# A nanobody against a bacterial cysteine-rich domain, side chain by side chain

A lysine on one of the target's helices sat at the centre of this binding site, approached by all three CDR loops of the starting nanobody. Nearby lay a tryptophan and a largely hydrophobic patch edged with charged residues. The target was a bacterial cysteine-rich domain-containing protein, and the binder was a 119-residue VHH.

Target sequence: MKTKTKRVFIPGCSLSSYSPELVGKVIDYLQNKLPGTGAILKCCGKPTKALGQYDEFKKRYAGLQEEIDALGADEIIVACQSCYLTMSASSPDQKVISLWELMPKIGMPEGTVGKAKDSDITFGVHDSCSTRDREDIHAGIRWIIDQLGYNTEEPPHTKENTRCCGFGGMVVPANPDLAQQIMEKRTAEFETDYLVTYCAACRASMIKGGKKAVHILNLIFGDVWTTESDFPGLEGSVASWVNRYKTKKKIQEVLS

Starting nanobody: EVQLQESGGGLVQAGGSLRLSCAASGRTDDLAIMGWFRQAPGKEREFVAEIYLATGLTYYADSVKGRFTISRDNAKNTVYLQMNSLKPEDTAVYYCAAESYFSSRYDYWGQGTQVTVSS

A model of the two together, with the target as the first chain:
Amino acid sequence: MKTKTKRVFIPGCSLSSYSPELVGKVIDYLQNKLPGTGAILKCCGKPTKALGQYDEFKKRYAGLQEEIDALGADEIIVACQSCYLTMSASSPDQKVISLWELMPKIGMPEGTVGKAKDSDITFGVHDSCSTRDREDIHAGIRWIIDQLGYNTEEPPHTKENTRCCGFGGMVVPANPDLAQQIMEKRTAEFETDYLVTYCAACRASMIKGGKKAVHILNLIFGDVWTTESDFPGLEGSVASWVNRYKTKKKIQEVLS
Amino acid sequence: EVQLQESGGGLVQAGGSLRLSCAASGRTDDLAIMGWFRQAPGKEREFVAEIYLATGLTYYADSVKGRFTISRDNAKNTVYLQMNSLKPEDTAVYYCAAESYFSSRYDYWGQGTQVTVSS
Repeated sequence: MKTKTKRVFIPGCSLSSYSPELVGKVIDYLQNKLPGTGAILKCCGKPTKALGQYDEFKKRYAGLQEEIDALGADEIIVACQSCYLTMSASSPDQKVISLWELMPKIGMPEGTVGKAKDSDITFGVHDSCSTRDREDIHAGIRWIIDQLGYNTEEPPHTKENTRCCGFGGMVVPANPDLAQQIMEKRTAEFETDYLVTYCAACRASMIKGGKKAVHILNLIFGDVWTTESDFPGLEGSVASWVNRYKTKKKIQEVLS
Repeated sequence: EVQLQESGGGLVQAGGSLRLSCAASGRTDDLAIMGWFRQAPGKEREFVAEIYLATGLTYYADSVKGRFTISRDNAKNTVYLQMNSLKPEDTAVYYCAAESYFSSRYDYWGQGTQVTVSS
């Protein structure tokens, strides 16, 4: 008999490519707070859909839907707003919730409250443009950072008024010079050199725009960040493939 | 099924205080947020305050910030609204509401309790 799981975390391609370790830590966290939470390592197909390859998108998404159905899952947790939008539209029988609205409802990971109270960093908060209508995500992100104890800077264009990071709308492949200009214009809004993002693509864009950007999961899990910390750069294509494989293995290990 | 029972409403002079209570019963394990809404005659129901039951995170409508305080007692499955410095415009029926973890909206509502603030 196949084990049924009413709730699944779907990390998505971008986070899985960025950090298998963070995906594993999110799964552990969710299993502690919401026992019985499973995980599915499959892409929601957003890049294929955005390129106008609708038949290929439908094929990829059908495979994901089959896994959701096989587990009997009614509830889907995502960390990426693009995955939220794609899956909400493509899986109307499932309830999709963002990790960022969920965390205030279930609490911080053990031992993380106040851990960064003495950090010397001020993080500029970059809101993804796909979240403009999500006040709950904006509030959740700020609550998380505050609970950790980090100082923050808000840019002139924030929350519902945020500006694009330069990645969206497939601008990067269509017009790389325009994408770079948008990235640099966005990063110039911040006085601090250190940015926090909650989208792996936005993290990459802010680094390309000249800032030391991290994903909020890096703040939540692991050591406290300071101005002396070694901020990671961008992943290469080989590392991304290796990370997707490690994420698959990590999910298998955590769920076994 | 969750049932919500409000109490503590009544008549009070402007500048006075009241404390509303809302006790939740039934299947309360999945509740994530409890809150208060109010509706004056002829007006739309409006948000007043809410509290996240697991974390204690609170939000308030601008019209009540600094005057109202929401709190919880998880052992009693009860939330409270302490209303200080009451004004005649606070006169309304106050409704308790609750939201489950995976709901995008308040699923459960109480019957309401009348608050009347006289000048």

Residues are numbered sequentially along each chain, so the nanobody's positions do not follow an antibody numbering scheme. All structures and binding outcomes here were computed, and none was checked by experiment. A script chose the mutations, and each mutant was built from and compared with the parent, meaning the best design up to that point.

## CDR2 beside the target's tryptophan

T55V on the binder raised predicted binding relative to the parent. In CDR2, Thr55 had packed against the target's Trp143 and made a hydrogen bond to the backbone of its Pro104. Valine, which has nearly the same shape with a methyl in place of the hydroxyl, gave up the bond and kept the packing. A nonpolar surface beside the indole ring may have been worth more than the polar link. T55V was carried forward.

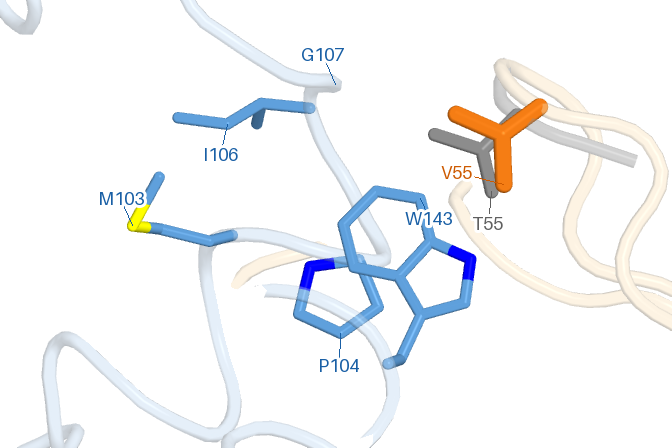
T55V, with the old side chain in gray, the new one in orange, and target residues including Pro104 and Trp143 in blue. These views use one predicted model apiece and draw its polar contacts as dashes; the text counts only contacts that most of the models share.

## CDR3's phenylalanine and CDR2's tyrosines

The predicted interaction between the target and the F102Q mutant suffered badly. The binder's Phe102, in CDR3, had nestled among the target's Leu34, Ile77 and Ile97 while also touching Arg7 and Glu75. With glutamine there, the complex could not be modelled with confidence. A flexible amide was probably a poor substitute for a ring among those hydrophobic side chains.

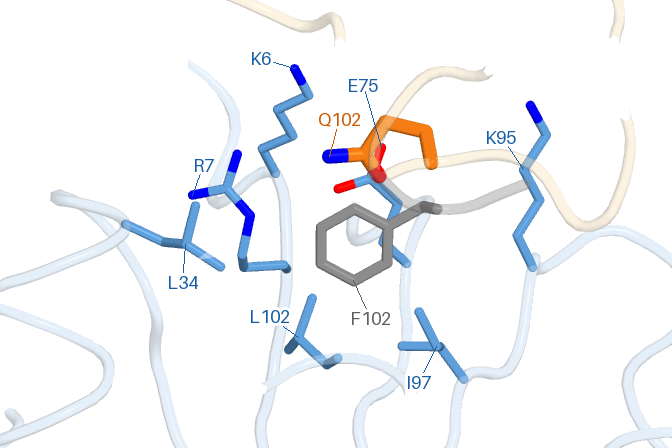
F102Q laid onto the parent's pose, near the target's Arg7, Leu34, Glu75 and Ile97.

With F102K, the binder was predicted to hold the target far less tightly. Lysine reached the target's Glu75 and formed a salt bridge, but the ring's contacts with Arg7, Leu34, Ile77 and Ile97 were gone. Pairing with a charge at the edge apparently could not pay for leaving the hydrophobic patch uncovered.

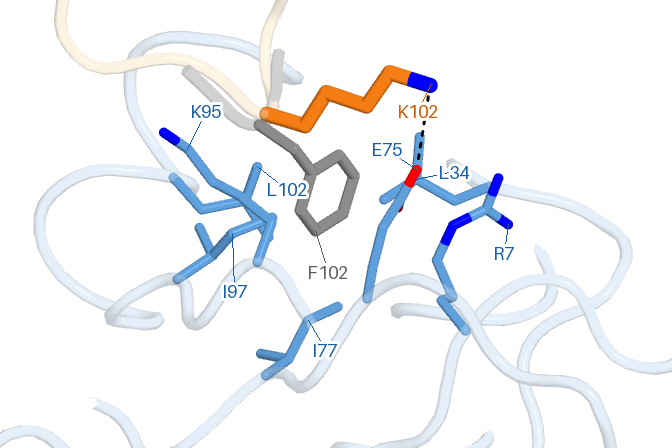
F102K among the target's Arg7, Leu34, Glu75, Ile77 and Ile97.

Predicted binding with Y52W+Y59T worsened sharply. In CDR2, Trp52 lay against the target's Pro104 and Lys105 as Tyr52 had, while Thr59 lost Tyr59's faint contact with the target's Ala139. Elsewhere, the binder's Leu57 came away from Trp143, and its Phe102 from Leu34. The bulkier ring may have shifted the nanobody, but the two mutations' effects could not be separated.

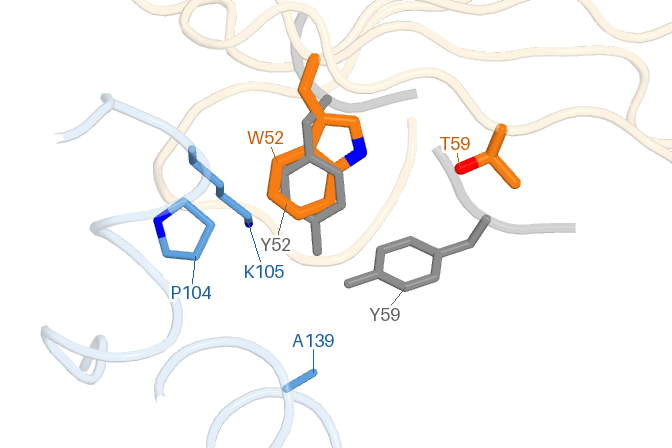
Y52W+Y59T with the target's Pro104, Lys105 and Ala139.

The F102E mutant was judged far worse than the parent in predicted binding. The phenylalanine's packing gave way to a model with no reliable placement of the binder. Glutamate would bring a negative charge near both the hydrophobic patch and the target's Glu75. Since neutral, positive and negative replacements all fared badly, the likeliest common cause was the loss of the large nonpolar ring.

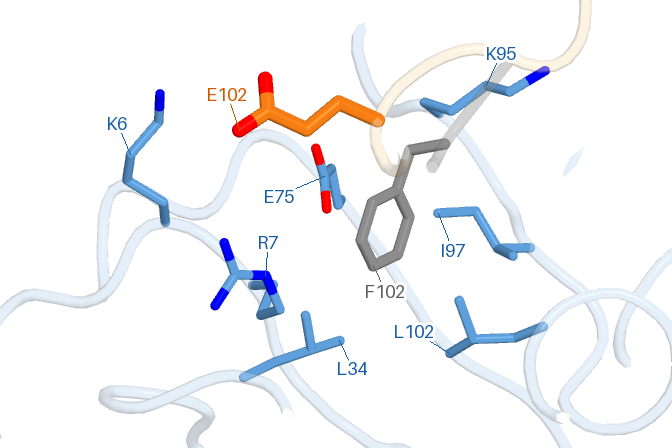
F102E near the target's Arg7, Leu34, Glu75 and Ile97.

## Around Lys105 and Ile106, and out to CDR1

A54K+S100L on the binder moved predicted binding up. In CDR2, Lys54 rested on the target's Ile106, as Ala54 had. In CDR3, Leu100 only grazed the target's Lys105, much like Ser100. Both new side chains offer more hydrocarbon surface, but the contacts did not explain the gain or show which mutation produced it. Both joined T55V in the parent.

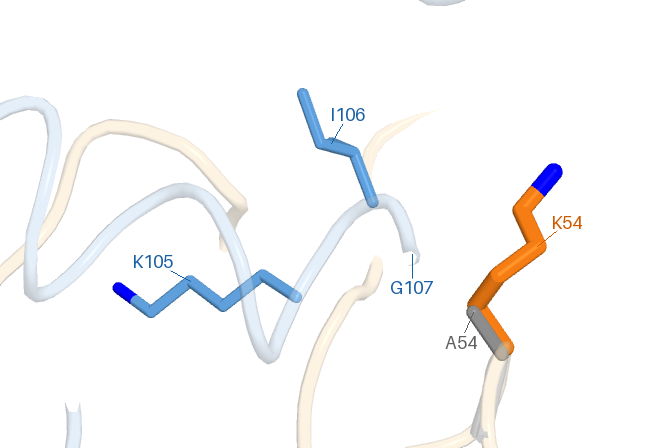
A54K beside the target's Lys105, Ile106 and Gly107.

The modelled interaction with the target suffered in the Y101W+S103H mutant. The binder's Tyr101 had packed on the target's Lys105 and Ile106. Trp101 kept Lys105 and reached Arg7, Leu34 and Leu102, but left Ile106. Both mutated CDR3 positions retained their backbone hydrogen bonds to Lys105.

Elsewhere, the binder's Val55 gained contact with Pro104, and its Ser104 lost a hydrogen bond to the target's Glu101. The larger residues may have displaced the loop, although either could have been responsible. The parent was kept.

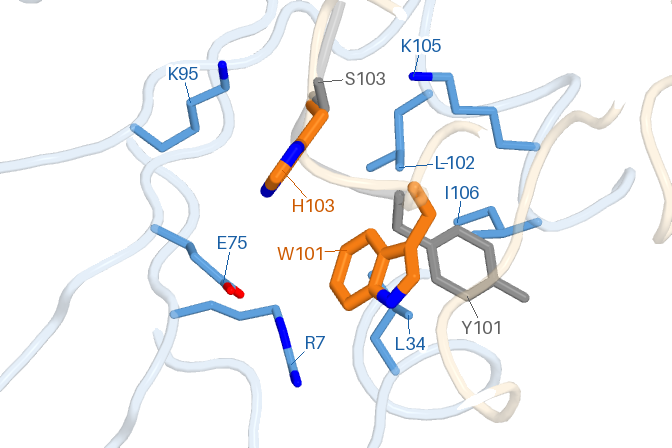
Y101W+S103H with the target's Arg7, Leu34, Leu102, Lys105 and Ile106.

With D30E, the binder was predicted to bind about as tightly as before. Asp30 in CDR1 had formed a salt bridge with the target's Lys6, and Glu30 did likewise. Two flexible charged side chains could presumably absorb an extra methylene. Asp30 stayed in the parent.

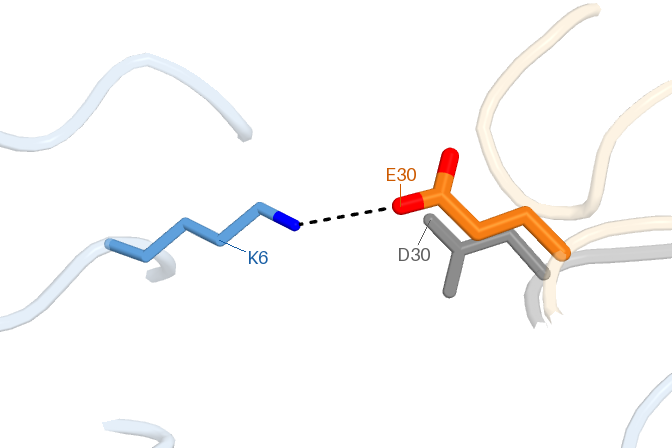
D30E opposite the target's Lys6.

Predicted binding with Y101I improved. Isoleucine kept the binder's backbone hydrogen bond to the target's Lys105 and the packing on Ile106, while shedding the tyrosine's packing on Lys105. A compact, branched hydrocarbon may simply have fitted better against Ile106. That would also agree with the earlier tryptophan mutant, which lost this contact. Y101I became part of the parent.

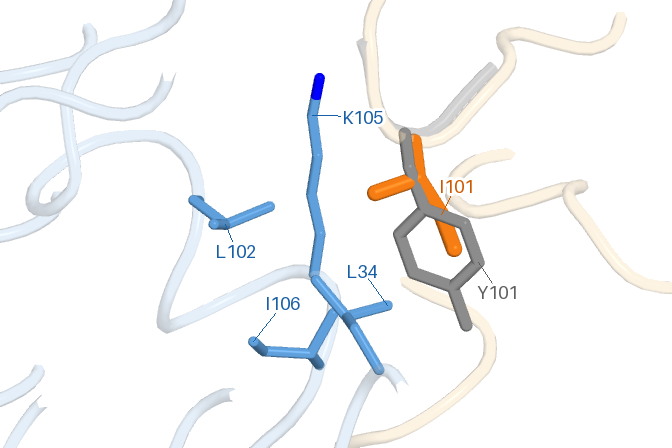
Y101I near the target's Leu34, Leu102, Lys105 and Ile106.

## The surface from Trp143 to Lys105

The Y52Q+V55S mutant was judged a weaker binder than the parent in the predictions. Gln52 only brushed the target's Pro104 and Lys105, where Tyr52 had packed. Ser55 kept Val55's contact with Trp143, added Pro104, and made backbone hydrogen bonds with both. The binder's Lys54 also gained contact with Lys105, and its Leu57 with Pro104 and Ala139.

In CDR3, however, Glu99 lost its salt bridge to the target's Lys105, and Ile101 and Ser103 lost their backbone hydrogen bonds to it. CDR2 seemed to have settled closer at the expense of CDR3's grip, though neither mutation could be singled out.

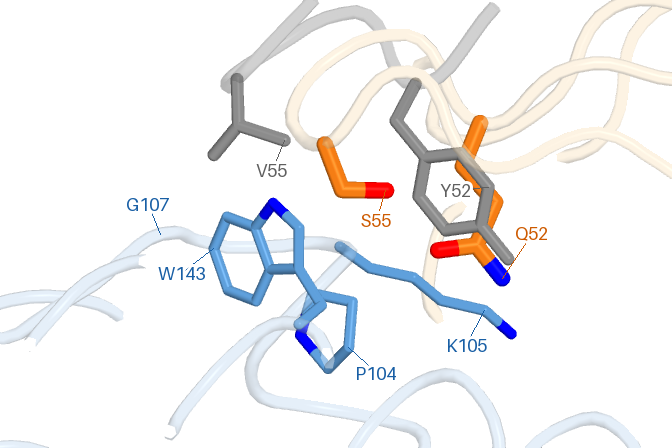
Y52Q+V55S with the target's Pro104, Lys105, Gly107 and Trp143.

L57S+E99D on the binder lowered predicted binding. Ser57 exchanged leucine's packing on the target's Trp143 for a hydrogen bond to it, and Asp99 preserved glutamate's salt bridge with Lys105. The lost nonpolar cover on the tryptophan was a plausible cause, echoing T55V, but the shorter acid could have contributed too.

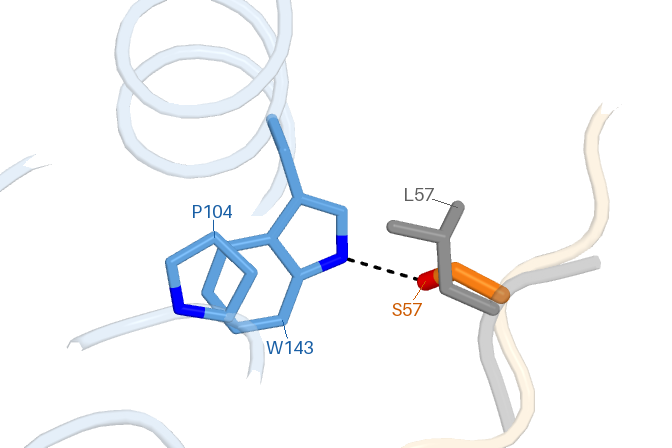
L57S beside the target's Pro104 and Trp143.

The computed interaction between the target and the L57M+S104Y mutant also suffered. Met57 kept leucine's contact with the target's Trp143 and added Pro104, while the binder's Tyr59 packed on Ala139. In CDR3, Tyr104 gave up serine's hydrogen bond to the target's Glu101, instead lying against Lys95 and bonding to the backbone of Val96. The new contacts may not have made up for the lost bond, or methionine's flexibility may have carried a cost.

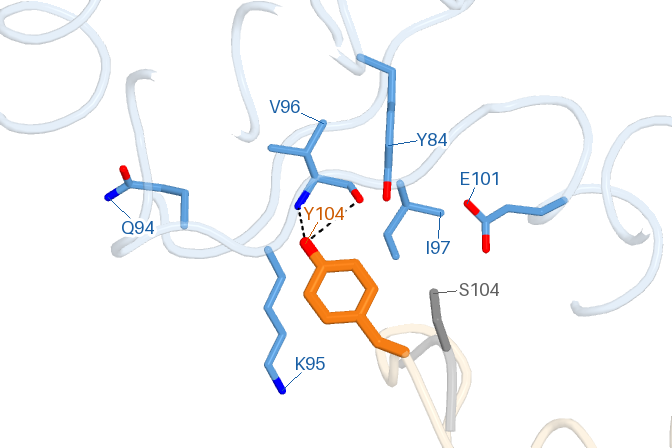
S104Y near the target's Lys95, Val96, Ile97 and Glu101.

With D30Y+E99G, the binder was expected to bind less tightly. Asp30 was only skimming the target's Lys6 in this parent, and Tyr30 made no lasting contact. Gly99 removed the salt bridge to Lys105, although the binder's Ile33 now packed on that lysine and its Tyr59 on Ala139. Losing the central charge pair seemed the likelier cause, but neither mutation was tried alone.

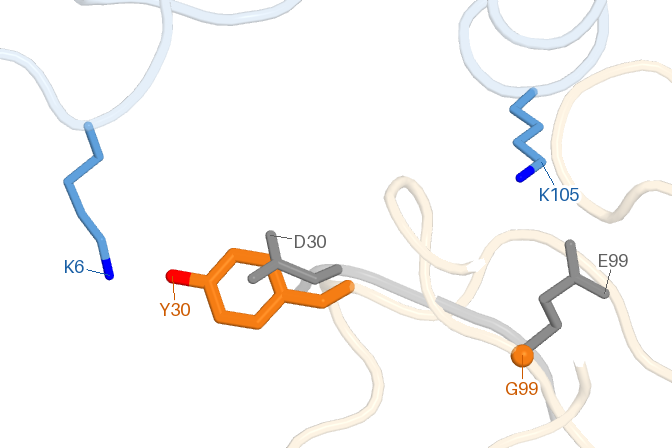
D30Y+E99G with the target's Lys6 and Lys105.

Predicted binding with Y52V worsened drastically. The binder's Tyr52 had spanned the target's Pro104 and Lys105, and with valine no dependable binding arrangement emerged. An aromatic face suits a proline ring and a lysine's hydrocarbon stem, and valine was probably too short to cover them. Size alone was unlikely to be enough, given the earlier mutant containing Trp52.

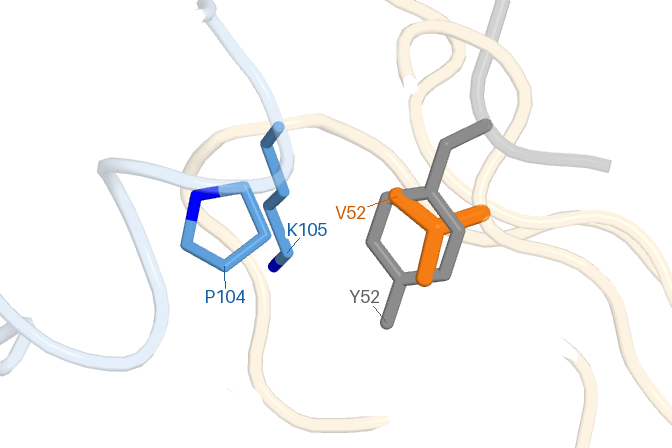
Y52V beside the target's Pro104 and Lys105.

## What this target wants from a binder

The best design carried A54K+T55V+S100L+Y101I. Its interface was modelled with confidence, and its predicted binding was far better than that of the starting nanobody.

Final nanobody: EVQLQESGGGLVQAGGSLRLSCAASGRTDDLAIMGWFRQAPGKEREFVAEIYLKVGLTYYADSVKGRFTISRDNAKNTVYLQMNSLKPEDTAVYYCAAELIFSSRYDYWGQGTQVTVSS

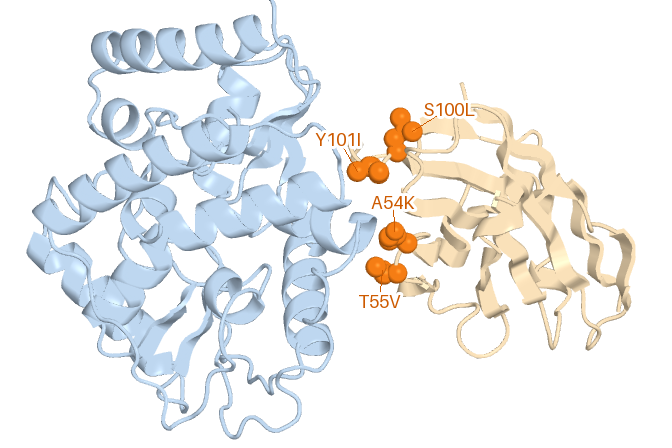
The final complex, with the target in pale blue, the binder in pale orange, and side chains that differ from the start as orange spheres.

The predictions favored two aromatic anchors on the binder: Phe102 on the target's Leu34, Ile77 and Ile97, and Tyr52 across its Pro104 and Lys105. They also favored keeping that lysine engaged through an acidic Glu99 and the backbones of positions 101 and 103. Nonpolar Val55 and Leu57 suited the target's Trp143, a compact Ile101 suited its Ile106, and a small Ser104 paired with its Glu101. Lys54 and Leu100 helped when introduced together, while binder position 30 accepted either acid.

The clearest things to avoid were polar or charged residues at binder position 102 and a small side chain at 52. With less certainty, since those mutations came in pairs, the predictions also disfavored bulky rings at 101, 103 and 104, serine beside the target's tryptophan, and any new contacts gained at the cost of the hold on Lys105.